# Shaping a minibinder against nicotinate-nucleotide pyrophosphorylase

The target was a bacterial nicotinate-nucleotide pyrophosphorylase (carboxylating): MKGPLVPPTALLALARAALAEDVGRGDVTSLATVGPGPARGPASSPGSPSSSPASGRPSRSSTRQAGGGPVLGARRGGRPRRGRRGPRGRRGGARQILAAERVALNLVMRLSGVATLTSRYVETVRGTGARITDTRKTTPGLRALEKAAVRAGGGTNHRSGLDDGILIKDNHVALAGGVAEAVRRAREGAPHLLKVEVEVESSEELREALRAGADVILLDNMTPDEVRASVELVRVESPGTVVEVSGGVNLGTVRALAEAGPDLISVGALTHSASSADVSLEVEPC

The starting design was a 64-residue minibinder: DDDDDSDRFSEEAVKEFADIAYEILFAILAALLEEDDDVDDDDVYKIIKIFFKIYERLYREVRR

A model of the two together, with the target as the first chain:
Amino acid sequence: MKGPLVPPTALLALARAALAEDVGRGDVTSLATVGPGPARGPASSPGSPSSSPASGRPSRSSTRQAGGGPVLGARRGGRPRRGRRGPRGRRGGARQILAAERVALNLVMRLSGVATLTSRYVETVRGTGARITDTRKTTPGLRALEKAAVRAGGGTNHRSGLDDGILIKDNHVALAGGVAEAVRRAREGAPHLLKVEVEVESSEELREALRAGADVILLDNMTPDEVRASVELVRVESPGTVVEVSGGVNLGTVRALAEAGPDLISVGALTHSASSADVSLEVEPC
Amino acid sequence: DDDDDSDRFSEEAVKEFADIAYEILFAILAALLEEDDDVDDDDVYKIIKIFFKIYERLYREVRR
């Protein structure tokens, strides 16, 4: 079993974005109730949110004494120490822990939902020859994680992106002047290790695709009877060709589609409609 | 066919989730350490404890 993992730098970028979203401009409750210092008696210009400093950018330096913030950010004879357990000045750690907990829970809850829904599809088609696979209909930024969750649920992964396989659809067919020509051009122009898949809308197109040497036939929005007829044709004329079904698939329809004999059933709902699992009740807040 | 029952994950699925959870935790820790010198060893320990609580929940899902 193989599938793409998110490169470590991309996963770090996701974590940064998720943490930034949750913290935003800061913990408004703490900022509103424990201000940076007692000299703020009036909600004067220093107390205005905009006084969160023109100097905000210096925090690019990791030497910016992580401490800083609040009452403890001021000079009091000694320099603040990292790790010193202080009153308000060291409250950065609590904010970071709360944000980290929420981000971790949110991602795990989402991914558990994807895996759970996938396992229901996989179980529903058990005993047929069909495998459940995902699509490109993923949450922006979460694709690699969501595809990993599909694998955890017993599914397989479709191409990871537009650069990871050739899928000829109706608009490509029209521009090429027919299915056979589209397949031929894809064969000649694509890296030889990539599979060529073509969507067909009729038995005539199916025969043309098979004669042109397509590796995978995509049957989109077909009934189980139409799928069965197409599978039978493929098994007679090109038994090594993979048959994939897509479109209109849900838990109520997937079994009948699977019994029609395709090799793959792709389900967009695995990654775009799965409910998040509720994990928050079992994890104690800090 | 899964002997446990049809509404729970297999042991392999739990391991895959654990791997995903580890990658997420590691990325969150790396982002926190990158952005804020206020994160000390005690804070890291608390975040790791959160991870173990999440993992325990996933483990219960498998057994249920």
């Amino acid at each position: 079993m193989k599938g793409p993992l998110v490169p470590p730098t991309a996963l770090l970028a996701l974590a940064r974005a998720a943490l930034a979203e949750d913290v935003g401009r800061g913990d408004v409750t703490s900022l509103a109730t424990v201000g940076p210092g007692p000299a703020r008696g009036p909600a004067s210009s220093p107390g205005s949110p905009s006084s969160s400093p023109a100097s905000g950018r210096p925090s690019r330096s990791s030497t910016r004494q992580a401490g800083g913030g609040p009452v403890l950010g001021a000079r009091r004879g000694g320099r603040p120490r990292r790790g010193r357990r202080g009153p308000r000045g060291r409250r950065g750690g609590a904010r970071q822990i709360l944000a980290a907990e929420r981000v971790a829970l949110n991602l795990v809850m989402r991914l558990s939902g994807v895996a759970t829904l996938t396992s229901r599809y996989v179980e529903t088609v058990r005993g047929t020859g069909a495998r459940i696979t995902d699509t490109r209909k993923t949450t922006p930024g979460l694709r690699a994680l969501e595809k990993a969750a599909v694998r955890a649920g017993g599914g397989t992964n479709h191409r990871s992106g537009l650069d990871d396989g050739i899928l000829i659809k109706d608009n490509h067919v029209a521009l090429a002047g027919g299915v056979a020509e589209a397949v031929r051009r894809a064969r000649e122009g694509a890296p030889h290790l990539l599979k060529v898949e073509v969507e067909v809308e009729s038995s005539e197109e199916l025969r043309e695709a098979l004669r042109a040497g397509a590796d995978v036939i995509l049957l989109d929005n077909m009934t189980p009877d139409e799928v069965r007829a197409s599978v039978e044709l493929v098994r007679v004329e090109s038994p090594g060709t993979v048959v994939e079904v897509s479109g209109g698939v849900n838990l109520g329809t997937v079994r009948a589609l699977a019994e029609a004999g395709p090799d793959l059933i792709s389900v967009g709902a695995l990654t775009h409609s799965a409910s998040s699992a509720d994990v928050s009740l079992e994890v104690e807040p800090c | 066919d899964d002997d446990d029952d049809s509404d729970r994950f297999s042991e392999e699925a739990v391991k895959e989730f654990a791997d995903i959870a580890y990658e997420i935790l590691f990325a969150i820790l790396a982002a926190l350490l990158e952005e804020d010198d206020d994160v000390d060893d005690d804070d890291v320990y608390k975040i790791i404890k959160i991870f173990f609580k999440i993992y325990e929940r996933l483990y219960r899902e498998v057994r249920r």

The site comprised target helices bearing L11 to L19, Q96 to V122 and L145 to G153, bordered by loops near both ends of the chain. All structures and binding outcomes here were computed predictions, never laboratory measurements.

Each candidate added mutations to the working design, the best binder up to that point. Residues belong to the binder unless assigned to the target.

## The binder's two helices

The first candidate changed E to K at position 16 and K to R at position 46, one in each helix. The starting design had no reliable placement on the target, so its contacts were unknown. With these mutations, the working design was roughly matched in predicted binding, and it was retained. Placement remained uncertain.

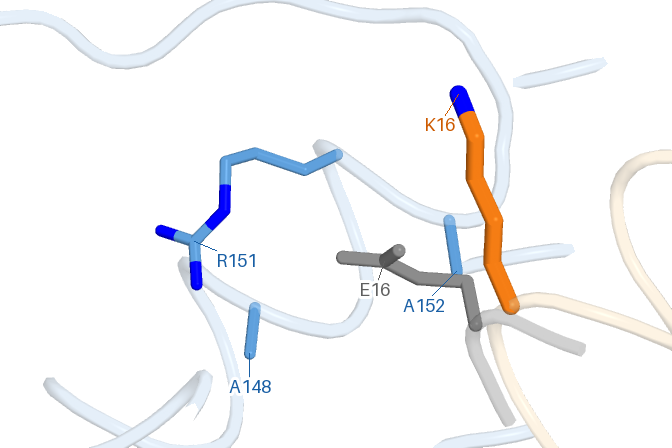
E to K at position 16, with the old side chain gray, the new one orange, and target A148, R151 and A152 blue. Dashes in these pictures mark polar contacts in a single prediction; a bond that most other predictions lack is treated as absent in the text.

Next came I to G at position 28 and D to L at position 43, again without known contacts. This gave a predicted inferior binder. No dependable pose emerged, though glycine may have destabilized the first helix.

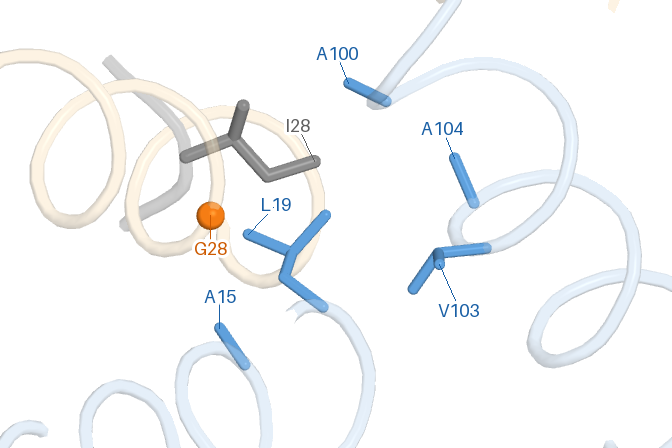
I to G at position 28, with target L19, A100 and A104.

Another candidate changed four helical residues: I to E at position 24, A to K at 31, L to D at 32 and R to K at 57. Its modelled interface was likely worse than the working design's. There were no trustworthy contacts to interpret, but charging three nonpolar positions may have removed useful packing surface.

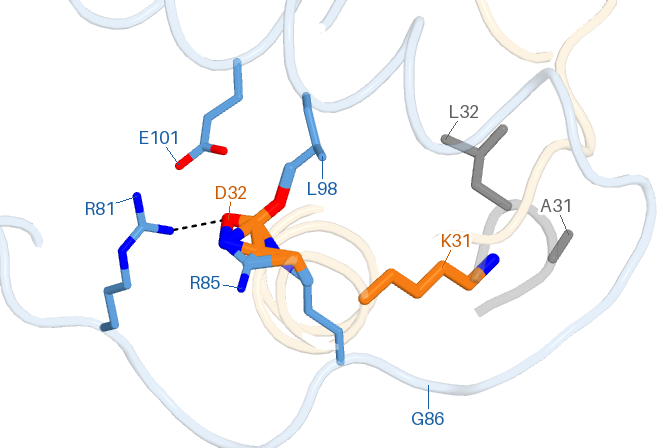
A to K at position 31 and L to D at 32, with the old binder overlaid on the new pose beside target R81, R85 and E101.

The starting design then received A to E at position 31, D to F at 43, I to V at 54 and L to S at 58, all in helices. The working design remained the better predicted binder. The candidate could not be placed reliably, leaving the cause unclear.

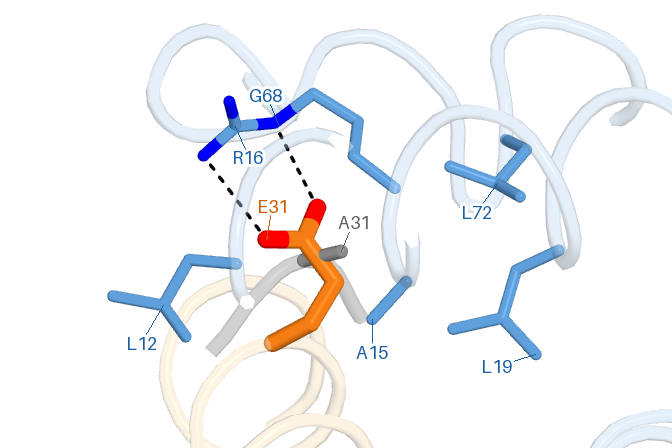
A to E at position 31, with target L12, R16 and L19.

## The target's N-terminal region and central helix

D to Q at position 19, in the first helix, was paired with D to S at position 40, in the connecting loop. Neither aspartate had known partners. The result was a predicted superior binder, which became the working design. In a now credible pose, Q19 hydrogen-bonded to the backbone of target G3 and rested against target L5, while S40 made no lasting contact. A neutral amide plausibly suited that mix of backbone and hydrocarbon, although neither mutation was tested alone.

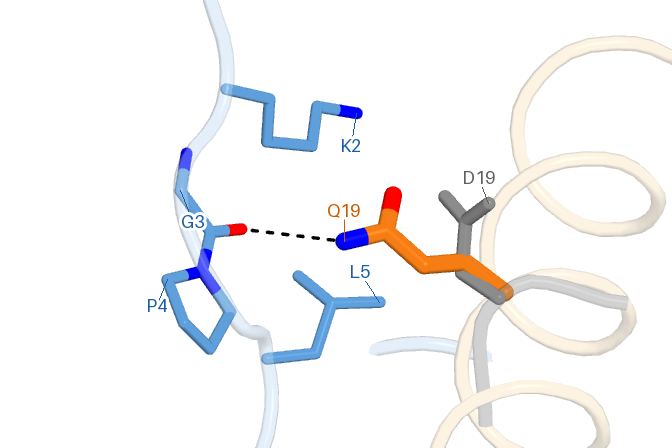
D to Q at position 19, with target K2, G3, P4 and L5.

The next mutations were F to Y at position 17, A to F at 27, D to S at 38 and I to Y at 54. F17 had touched target L111, A115 and A152, and A27 target L11. D38 had grazed target R88, while I54 lay against target L105, V108 and L281. The predicted interface was far worse, and the defined pose was lost. Three enlarged side chains may have crowded the contact surface.

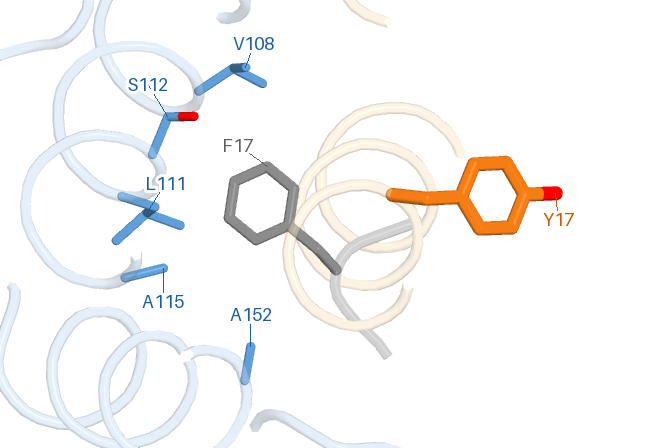
F to Y at position 17, overlaid on the earlier pose with target L111, A115 and A152.

Another candidate combined E to Q at position 34, D to N at 36, Y to D at 45 and V to F at 62. E34 had formed a salt bridge with target R16, and D36 a hydrogen bond with target Q96; the others had no regular partners. The working design was outperformed in the prediction and replaced. In a shifted pose, Q34 hydrogen-bonded to target R16 while E35 took over the salt bridge. N36 both bonded to and leaned on target Q96, F62 reached target S112, and D45 stayed free. Engaging the arginine with both an amide and an acid may have helped.

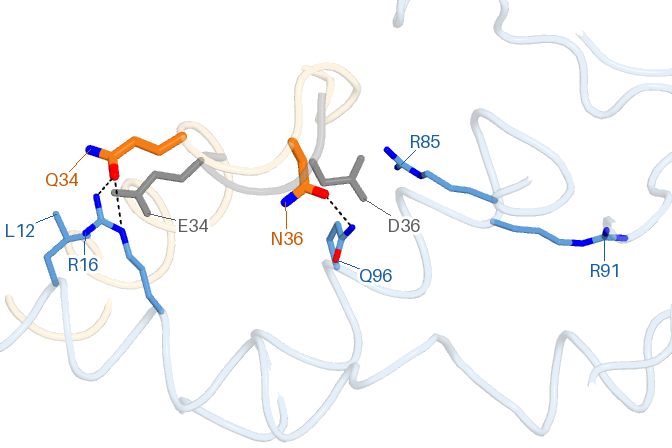
E to Q at position 34 and D to N at 36, with target R16 and Q96.

A to R at position 13 and V to L at position 39 replaced residues that only brushed target A152 and Q96, respectively. With both installed, the binder was predicted to be superior and was carried forward. R13 lay against target A152 and G154, and L39 against target Q96. The pose moved, bringing L25 onto target A104 and F51 onto target A100. The added packing apparently outweighed R13's proximity to the similarly charged target R126.

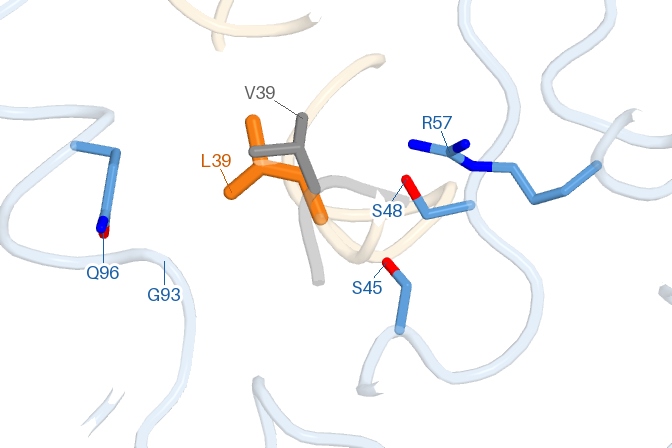
V to L at position 39, with the old binder overlaid on the new pose beside target G93 and Q96.

## The hydrophobic middle and its rim

I to L at position 24 came with L to V at position 33. I24 had touched target L107 and L145, whereas L33 had no stable partner. The modelled interface was likely about equal to that of the working design, which was kept. The pose shifted and L24 retained only target L107, suggesting some tolerance for hydrophobic shape there.

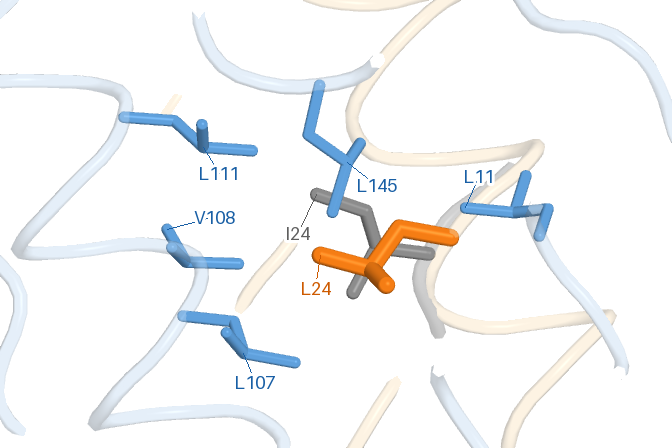
I to L at position 24, with target L107, L111 and L145.

The following candidate changed Q to L at position 19, D to Y at 37, D to H at 38 and K to F at 46. Q19 had rested on target L5 and K46 on target I97; D38 had skimmed target G89, and D37 was free. The working design remained by far the better predicted binder. L19 moved to target M1, Y37 met target G93 and Q96, F46 covered target I97, L98 and E101, and H38 found no partner. However, F9 left target A115 and T116, and R13 left target A152. The new contacts may have come at the cost of the overall fit.

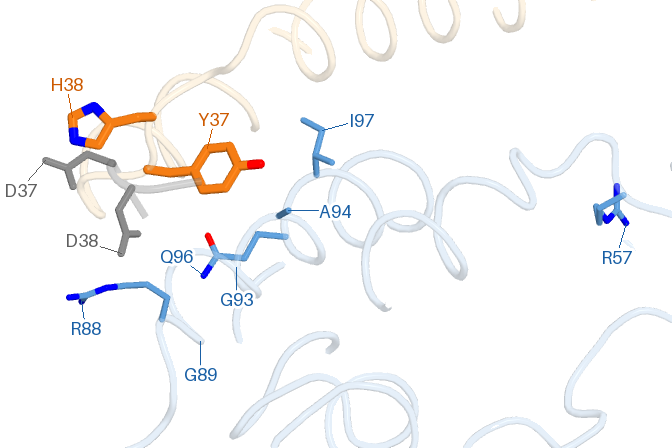
D to Y at position 37 and D to H at 38, with target G89, G93 and Q96.

Q to I at position 19 and I to L at position 54 altered one residue touching target L5 and another touching target L105 and V108. This produced a predicted inferior binder. L54 kept those partners and added target A104, but I19 disengaged. As the pose shifted, I20 lost target L5, and E23 lost target P4 and its hydrogen bond to target L5. A looser hold on the target's N-terminal loop was a plausible cause.

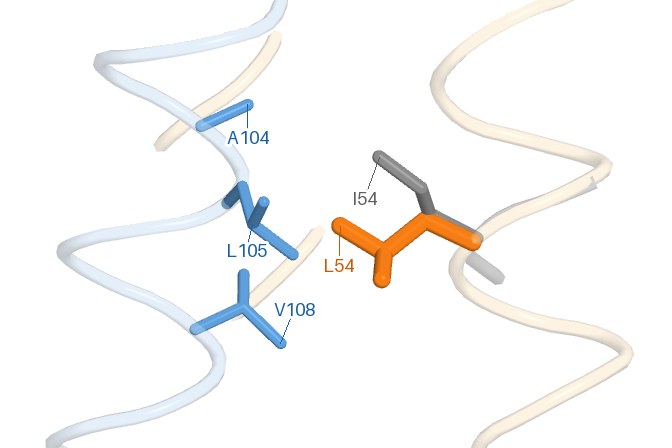
I to L at position 54, with target A104, L105 and V108.

Next were R to H at position 13, E to I at 23, L to F at 32 and I to L at 50. R13 had contacted target A152 and G154, and E23 had hydrogen-bonded to the backbone of target L5 and V6. L32 had nestled among target L19, Q96 and A100, and I50 against target E101 and V283. The computed interface was far worse, with no reliable placement. Isoleucine's side chain could not supply those hydrogen bonds, and phenylalanine may have been too bulky, but the effects could not be separated.

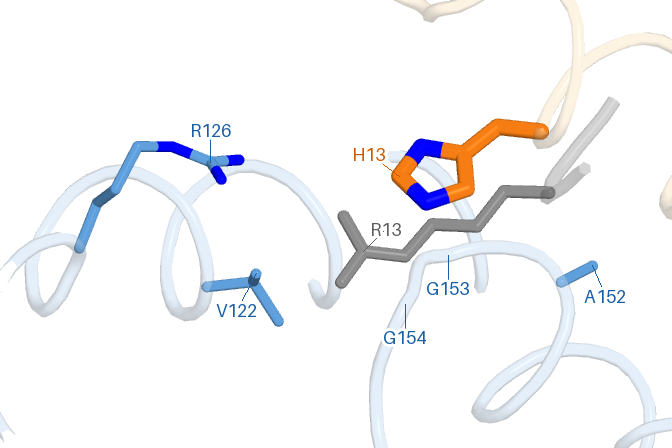
R to H at position 13, with target R126, A152 and G154.

## The surface around target L111 and S112

One candidate changed F to E at position 17, E to D at 35, F to S at 52 and F to L at 62. F17 had covered target L111, S112, A115 and A152. E35 had paired with target R16, F62 had touched target S112, and F52 was unengaged. The candidate outperformed the working design in predicted binding and took its place. E17 kept target L111 and S112, adding a hydrogen bond to the serine. D35 preserved the salt bridge, while S52 and L62 had no lasting contacts. The pose shifted: F9 left target A115, T116 and S119, but R13 reached target G153, I20 reached target V6, and Q19 bonded again to target G3. The added hydrogen bonds may have offset the lost aromatic packing.

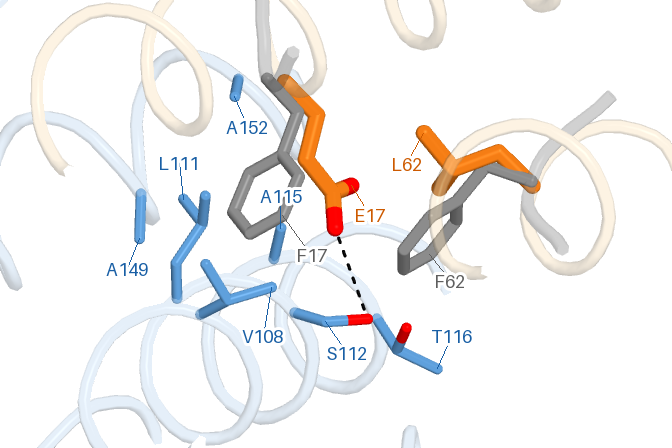
F to E at position 17 and F to L at 62, with target L111, S112 and A115.

Then came E to T at position 17, E to L at 23, K to M at 46 and I to V at 54. E17 had hydrogen-bonded to target S112, and E23 to target L5 and V6. K46 had touched target I97, and I54 target L105 and V108. The working design stayed the better predicted binder. M46 and V54 kept those partners, but T17 touched only target L111, L23 merely grazed target L11, and E16 and Q19 slipped off the target's N-terminal loop. Losing the glutamates' hydrogen bonds probably contributed.

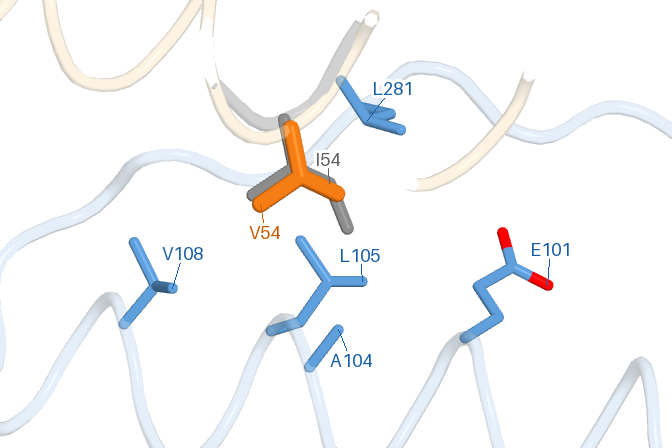
I to V at position 54, with target L105, V108 and L281.

I to L at position 20 was paired with L to F at position 29. I20 had sat among target L5, V6, L111 and A148, while L29 had no consistent contact. With these installed, the binder was predicted to be inferior. L20 exchanged target V6 for target A149, and F29 stayed unengaged. E17's packing moved from target S112 to target A115, E16 lost target L5, and I28 lost target A100. The pocket may have preferred isoleucine's branching, though an effect of F29 was not excluded.

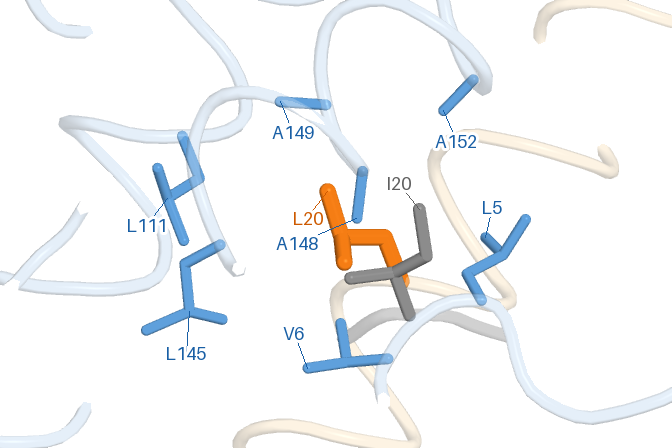
I to L at position 20, with target L5, V6, L111 and A148.

## The interface as a whole

The best design, predicted to bind far better than the start, carried the new residues R13, E17, Q19, Q34, D35, N36, L39, S40, D45, S52 and L62: DDDDDSDRFSEERVKEEAQIAYEILFAILAALLQDNDDLSDDDVDKIIKIFSKIYERLYRELRR

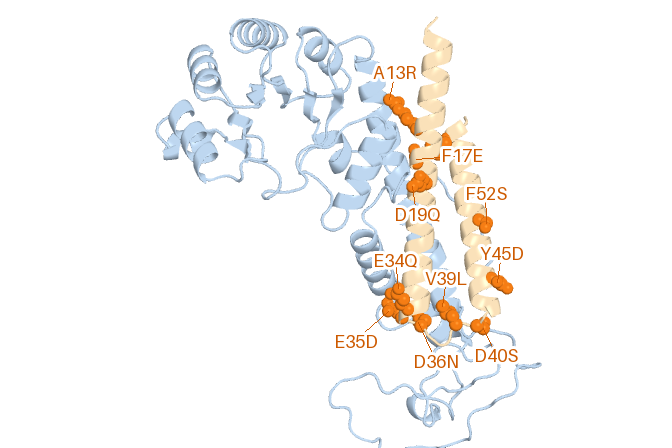
The final complex, with the target pale blue, the binder pale orange and side chains differing from the start as orange spheres.

The predictions favored an aliphatic core of I20, I24, I28, L32 and I54 along the target helix running through A100 to L111. Around it they favored polar anchors: Q19 and E23 for the target's N-terminal backbone, E17 for target S112, N36 for target Q96, and an amide at 34 with an acid at 35 for target R16. Longer side chains at 13 and 39 together extended the packing.

The predictions disfavored candidates with hydrophobic replacements at 19 or 23, bulky aromatics at 27, 32 or 54, glycine or acids in the core, or leucine at 20. Because mutations always came in groups, each of these preferences remained an inference.